A nanobody against a bacterial activator of HSP90 ATPase 1 family protein

The target was a Bacteroidota protein of the activator of HSP90 ATPase 1 family, possibly a single domain of it.

Target sequence: MDRTKIELEYIFRASPALLYTFFTTPAALVRWFCDEVDINGTTYTFVWSGSEEVAELVEDIENELVRFEFEDYEPGEYLELKMEKSPVTGETILTITDFCDADEVDDQRQLWDSQMKQLRQETGG

Starting nanobody sequence: QVQLVESGGGLVQPGRSLRLSCAASGYTISRKTVAWYRQAPGKQRELVASILRNAFTIYADSVKGRFTISRDNGKNTVYLQMNSLKPEDTAVYYCNVRSGSYWGQGTQVTVSS

Backbone model:
Amino acid sequence: MDRTKIELEYIFRASPALLYTFFTTPAALVRWFCDEVDINGTTYTFVWSGSEEVAELVEDIENELVRFEFEDYEPGEYLELKMEKSPVTGETILTITDFCDADEVDDQRQLWDSQMKQLRQETGG
Amino acid sequence: QVQLVESGGGLVQPGRSLRLSCAASGYTISRKTVAWYRQAPGKQRELVASILRNAFTIYADSVKGRFTISRDNGKNTVYLQMNSLKPEDTAVYYCNVRSGSYWGQGTQVTVSS
Repeated sequence: MDRTKIELEYIFRASPALLYTFFTTPAALVRWFCDEVDINGTTYTFVWSGSEEVAELVEDIENELVRFEFEDYEPGEYLELKMEKSPVTGETILTITDFCDADEVDDQRQLWDSQMKQLRQETGG
Repeated sequence: QVQLVESGGGLVQPGRSLRLSCAASGYTISRKTVAWYRQAPGKQRELVASILRNAFTIYADSVKGRFTISRDNGKNTVYLQMNSLKPEDTAVYYCNVRSGSYWGQGTQVTVSS
């Protein structure tokens, strides 16, 4: 099964600091990303529809970047959320790097578009 | 070897419900896109519903509010709950796993008064 990297950009009115809390705080994560999450050190256990998915937070640069390595991803794959302020508009550019089966690229884009819509609703734009 | 087996089809009256099952073997579907398609005689096969990674769901407009797709990872099975069935829902329903393009043989649903 061929795996591929995808990279997506989204624009938010929310600050990098606010978005960062929504990527690292259990109470915030359950509002947009998952049904449940437990954090023990750097180990995040997410739950979707009763199924656990374990990830390790492997890079954490406050207000700039978080990177998760999921147990079920292939070696070298990750989910990364990078936050930058636009020098022109002052809005936040969120860059998502993820990996998926090549046949599922359009599905994965639909998933992220939907999740980013929810995140935008939760963070005021 | 990958096998998808659909079940739960049948003949029902309009307004009634059916639940289709797609049981997978030889392939774990818990993080994969699984979809139900249907094909009526003389028509092109059309997407009915998809369940993506993280249980995100997509529905065709014609079934929204009436059909529900779900997944039981413990049984490696995807379901399609079909409520308020109409004659235009009559078709062979196929289960598809997107990654690898695996298909079941289909199960007939007939809605007739």

The site on the target spanned strands, loops and a helix. It included the acidic residues E53, D72, D101, D103, E104 and D107, along with the aromatic and aliphatic side chains of F33, W48, F70, Y73 and L111. Residues are numbered sequentially along each chain, without an antibody numbering scheme. All structures and outcomes described here were computed rather than measured.

The starting nanobody met this site with its three binding loops, CDR1 to CDR3, and with framework residue N73. Each variant was made from the best nanobody so far, called the current lead, which initially was the starting design.

The first variant combined T33R in CDR1 with R53Y in CDR2 and ranked far lower than the starting design. Binder T33 had hydrogen-bonded to target D107 and, through its backbone, to E104; arginine formed salt bridges with both instead. Position 53 moved from target Y73 to W48 and L111. The pose shifted, and although contacts appeared elsewhere, binder K32 lost its salt bridge to target D101. The new charge pairs may not have repaid this rearrangement.

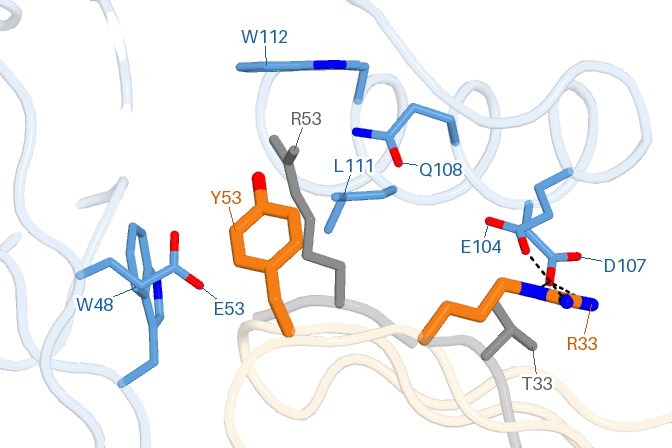
R53Y and T33R near target W48, E104, D107 and L111, with old side chains in gray, new ones in orange and target residues in blue. Each close-up shows one of several predicted models, with close polar atoms joined by dashes; the text follows the consensus of the predictions, so the two can differ.

F56L in CDR2 with G100F in CDR3 also ranked far lower. Binder F56 had rested against target L111 and S114, while the backbone of G100 had hydrogen-bonded to target D103. The variant could not be placed reliably on the target, so its contacts were unknown. A phenyl ring may have been hard to accommodate in place of glycine.

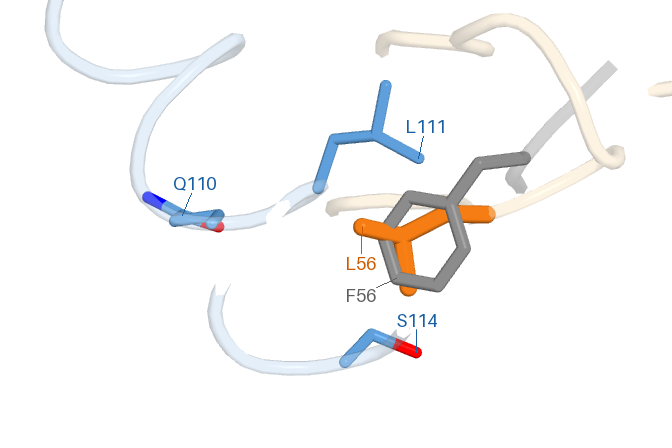
F56L beside target Q110, L111 and S114.

A variant carrying T33S and F56S ranked far below the current lead, and its binding geometry was uncertain. Serine kept a hydroxyl at position 33 but lacked the methyl group that may have helped threonine fit against target E104 and D107. At position 56 it offered little nonpolar surface to target L111. Either loss could have mattered.

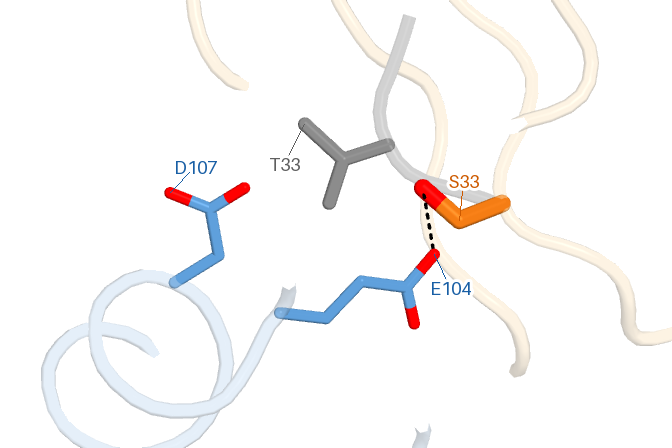
T33S with target E104 and D107.

Pairing R31S in CDR1 with F56M gave a much lower rank and no dependable model of the complex. Binder R31 had lain against target E53 and D72, forming a salt bridge with the former. Serine had neither the reach nor the charge for that role, while methionine put a flexible chain in place of the ring beside target L111.

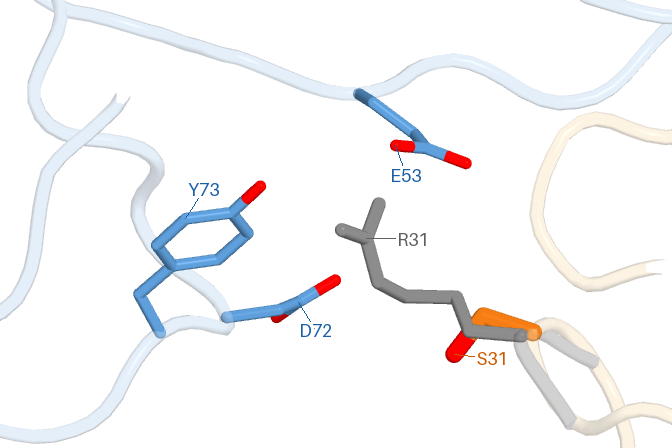
R31S near target E53, D72 and Y73, with the variant laid onto the earlier design's pose.

With R31K and the CDR3 substitution R98L, the nanobody again ranked far lower, and its placement was unresolved. Lysine preserved the positive charge that had faced target E53. Leucine, however, removed the charge of binder R98, which had touched target D103 and E104 and formed a salt bridge with D107. This was the larger chemical change, though its effect was not isolated.

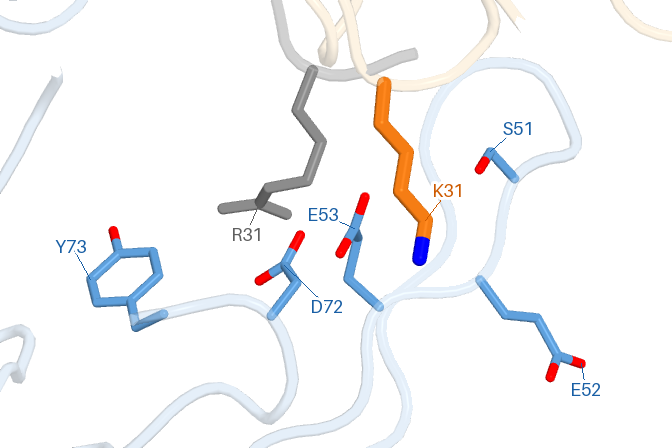
R31K among target S51, E52, E53, D72 and Y73.

F56L recurred alongside G100N, and this variant ranked far lower than the current lead. No reliable pose showed what became of the contacts with target L111 and D103. Both variants containing leucine at position 56 had also lost binder G100, so they could not establish which change was harmful.

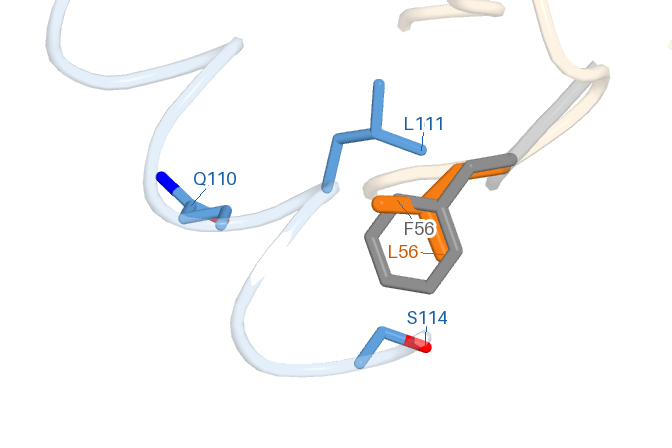
F56L and the neighboring target residues Q110, L111 and S114.

The adjacent CDR3 substitutions S99Y and G100N lowered the rank sharply and left the pose in doubt. Binder S99 had fitted against target D101 and E104, hydrogen-bonding to D101, next to the backbone bond from G100 to target D103. Larger side chains plausibly hindered this close approach.

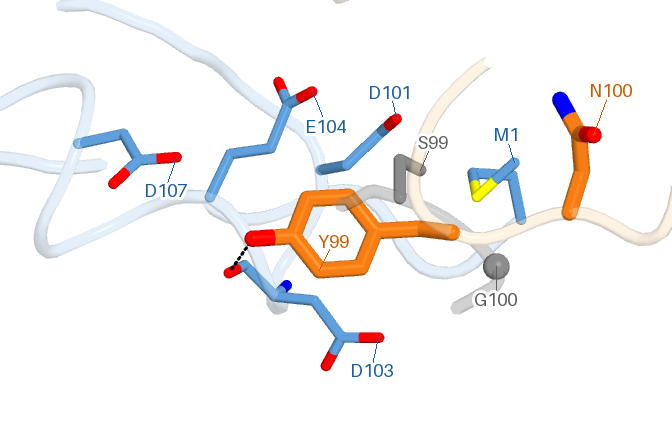
S99Y and G100N near target M1, D101, D103 and E104.

The variant with R98L and S99A ranked far lower as well, without a trustworthy structure of the complex. Leucine could not reproduce the salt bridge to target D107, and alanine had no hydroxyl to offer target D101. Nonpolar groups were probably poor compensation for the water that these carboxylates would shed on binding.

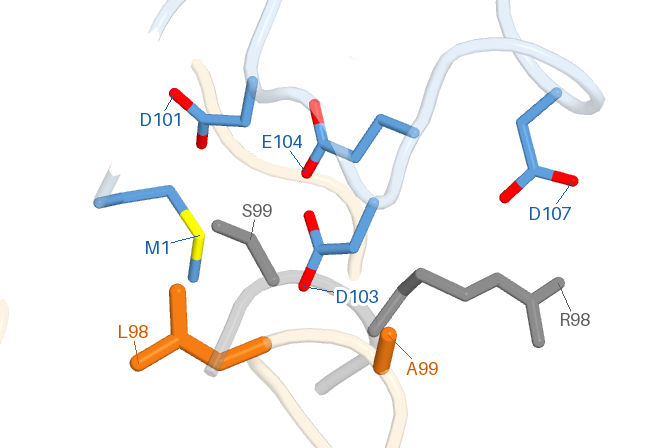
R98L and S99A near target D101, D103, E104 and D107.

N54H in CDR2, together with G100E, ranked far below the current lead. Histidine retained the asparagine's contact with target W48 and added F33. Glutamate only grazed target M1, and the backbone bond to target D103 disappeared. Despite some gains elsewhere, the links from binder K32 to target D101 and from binder T33 to target D107 also lost their salt bridge and hydrogen bond, respectively. An added negative charge may have unsettled this acidic region.

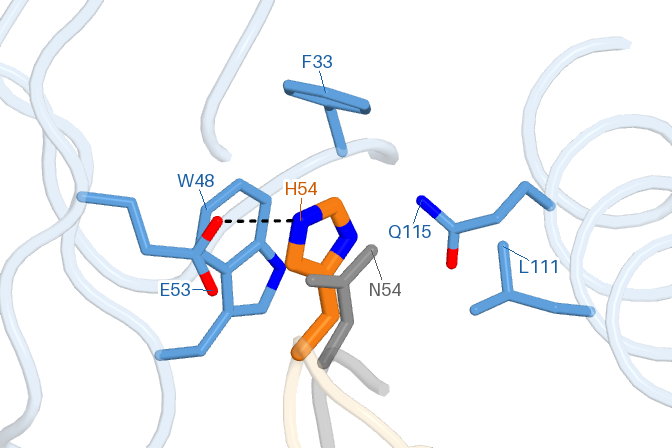
N54H with target F33, W48 and E53.

Introducing N54D and F56E produced a far lower rank and no credible pose. The original residues had touched target W48, L111 and S114. Carboxylates would be costly to bury against such neighbors, and repulsion from the acidic site may have added to that cost.

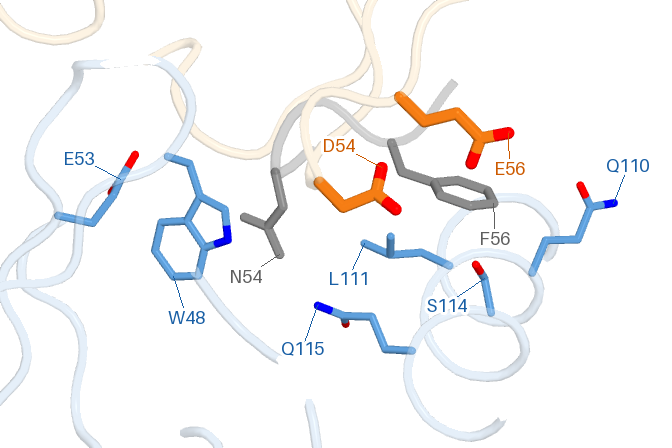
N54D and F56E near target W48, E53, L111 and S114.

A variant with N54R and I58Y, both in CDR2, ranked higher and became the current lead. Arginine stayed against target W48 and added a salt bridge to E53, consistent with a side chain able to lie along a ring while reaching a carboxylate. Where isoleucine had scarcely reached target Q110, tyrosine lay against it and hydrogen-bonded to its backbone. Either substitution could have supplied the gain. The neighboring charges also changed partners: binder R31 gave up its salt bridge to target E53 and paired with D72, while binder R53 paired with both.

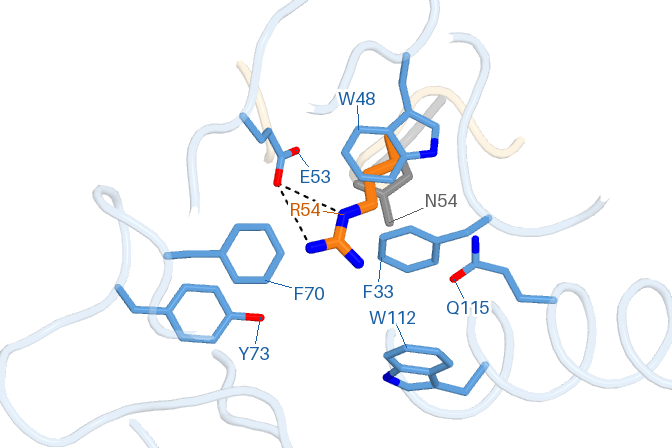
N54R among target F33, W48, E53, F70 and Y73.

Added to this new lead, T33F and R53Y ranked far lower, and the complex could not be modelled with confidence. Tyrosine removed the charge that had engaged target E53 and D72. Phenylalanine brought a bulky nonpolar ring to threonine's place beside target E104 and D107, where space may have been limited.

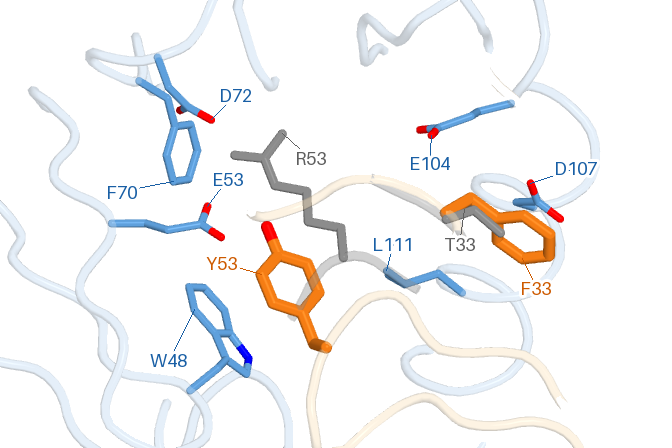
R53Y and T33F near target E53, D72, E104 and D107, with the variant laid onto the earlier design's pose.

The combination of R31Y and R53D ranked much lower than the current lead. Tyrosine still touched target D72 but lacked the arginine's salt bridge to it and hydrogen bond to the target E52 backbone. Aspartate lost the salt bridges to target E53 and D72 and merely brushed Y73, Q108 and L111. Binder R54 also lost its salt bridge, and binder K32 came near the like charge of target R3. The charge pairing appeared to have unravelled beyond the substituted positions.

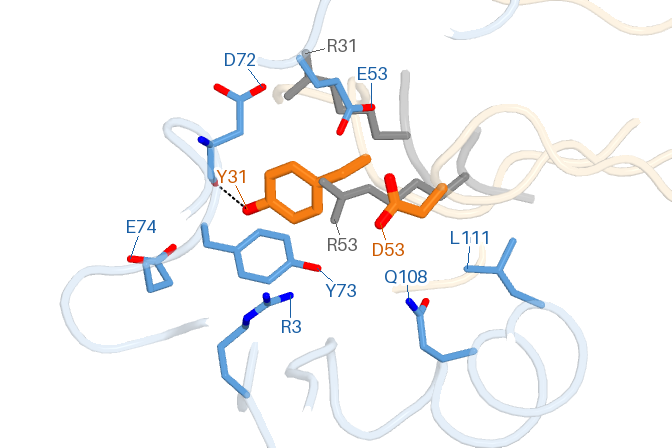
R31Y and R53D with target R3, E53, D72 and Y73.

R53K with S99Y ranked far lower and yielded no convincing pose. Lysine retained the charge facing target E53 and D72, though perhaps without arginine's ability to span both. Tyrosine replaced a serine that, in this lead, touched target M1 and hydrogen-bonded to D101 and E104. Crowding there was again plausible but unproven.

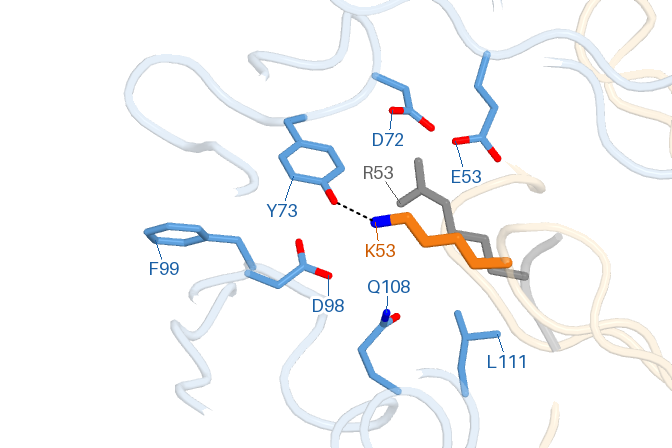
R53K near target E53, D72 and Y73.

The rank fell far lower with Y58F and S99P. Phenylalanine touched target Q110 and S114 but, lacking a hydroxyl, made no bond to the Q110 backbone. Proline lay against target M1, D101 and E104 without the serine's hydrogen bonds, and binder K32 lost its salt bridge to target D101. Both positions stayed in contact, which suggested that the cost lay in lost polar interactions or in proline's constraint on the loop.

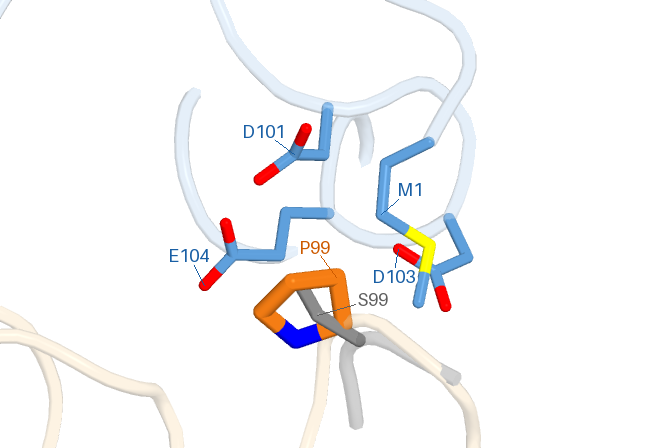
S99P beside target M1, D101, D103 and E104.

A variant bearing R53G and R54S ranked far below the current lead, with its orientation undetermined. Between them, the two arginines had formed salt bridges with target E53 and D72 and leaned on W48. Glycine and serine offered neither charge nor comparable surface, probably leaving CDR2 with little hold on this region.

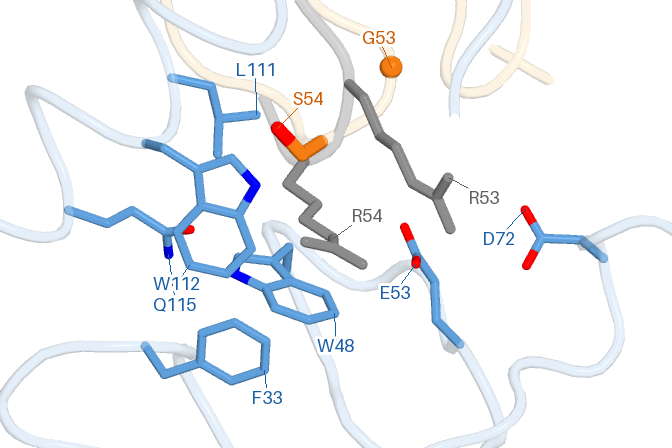
R54S and R53G near target W48, E53 and D72, with the variant laid onto the earlier design's pose.

F56T combined with Y58I, which restored the original isoleucine, ranked higher and became the current lead. Phenylalanine had touched target L111, S114 and Q115, whereas threonine kept only L111. Isoleucine gave up the hydrogen bond to target Q110 and hardly reached that residue. Elsewhere, binder R54 gained a hydrogen bond to target Y73. CDR2 may have settled more favorably, but the contacts at the substituted positions did not explain the improvement.

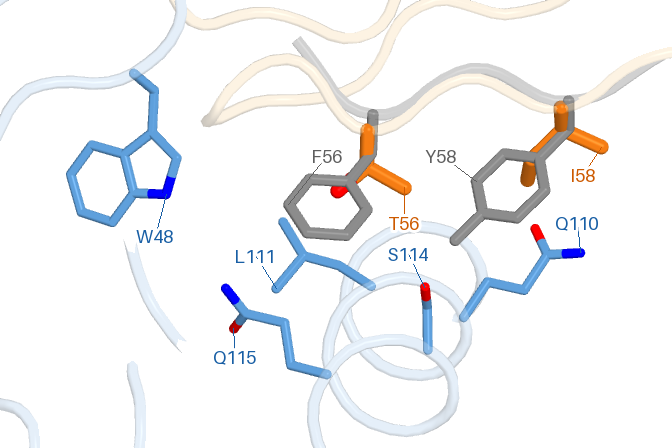
F56T and Y58I near target Q110, L111, S114 and Q115.

From that lead, R54V and G100V gave a variant that ranked far lower and could not be positioned reliably. Binder R54 had lain against target W48, E53 and F70, with a salt bridge to E53 and a hydrogen bond to Y73. Valine's side chain could make neither bond, and at position 100 its branching may have disturbed the backbone approach to target D103.

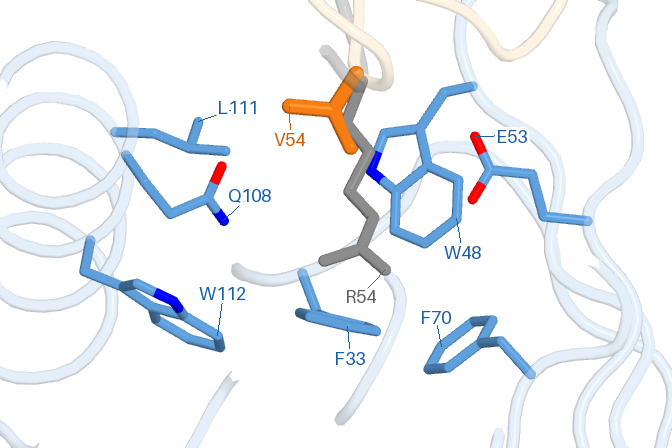
R54V among target F33, W48, E53 and F70.

The best design overall was the lead produced by F56T and Y58I. It ranked higher than the starting nanobody, differed from it only by N54R and F56T, and had a confidently predicted interface.

Final nanobody sequence: QVQLVESGGGLVQPGRSLRLSCAASGYTISRKTVAWYRQAPGKQRELVASILRRATTIYADSVKGRFTISRDNGKNTVYLQMNSLKPEDTAVYYCNVRSGSYWGQGTQVTVSS

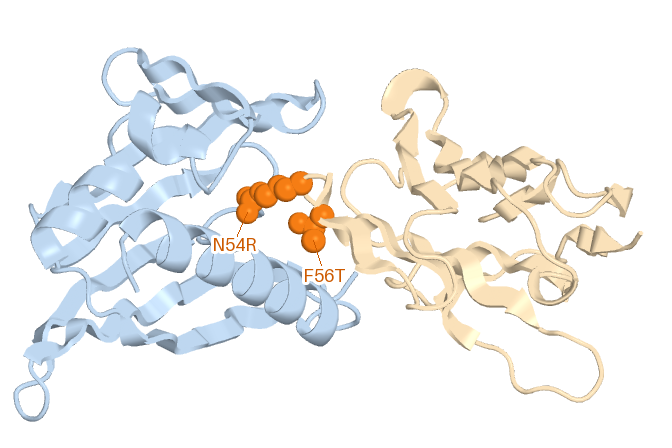
The whole final complex, with the target in pale blue, the binder in pale orange and the side chains changed by N54R and F56T as orange spheres.

The predictions favored a binder that met this acidic site with positive charges and compact hydrogen-bonding residues. Because substitutions always came in pairs, the preferences of individual positions remained inferences. Arginines at binder positions 31, 53 and 54 engaged target E53 and D72, with R54 also reaching the target's aromatic W48, F70 and Y73. Binder K32 and R98 paired with target D101 and D107, respectively. Beside them, the small binder residues T33, S99 and G100 supplied hydrogen bonds to the acidic stretch from target D101 to D107. Binder L52 and T56 covered target L111, and no aromatic ring was required at position 56 or 58.

The predictions disfavored variants that replaced the interface arginines, even with lysine, introduced acidic side chains, or altered the small residues at binder positions 33, 99 and 100. The best predicted binding came from long cationic side chains reaching the target's carboxylates, small residues where the loops approached closely, and modest nonpolar contact with the helix.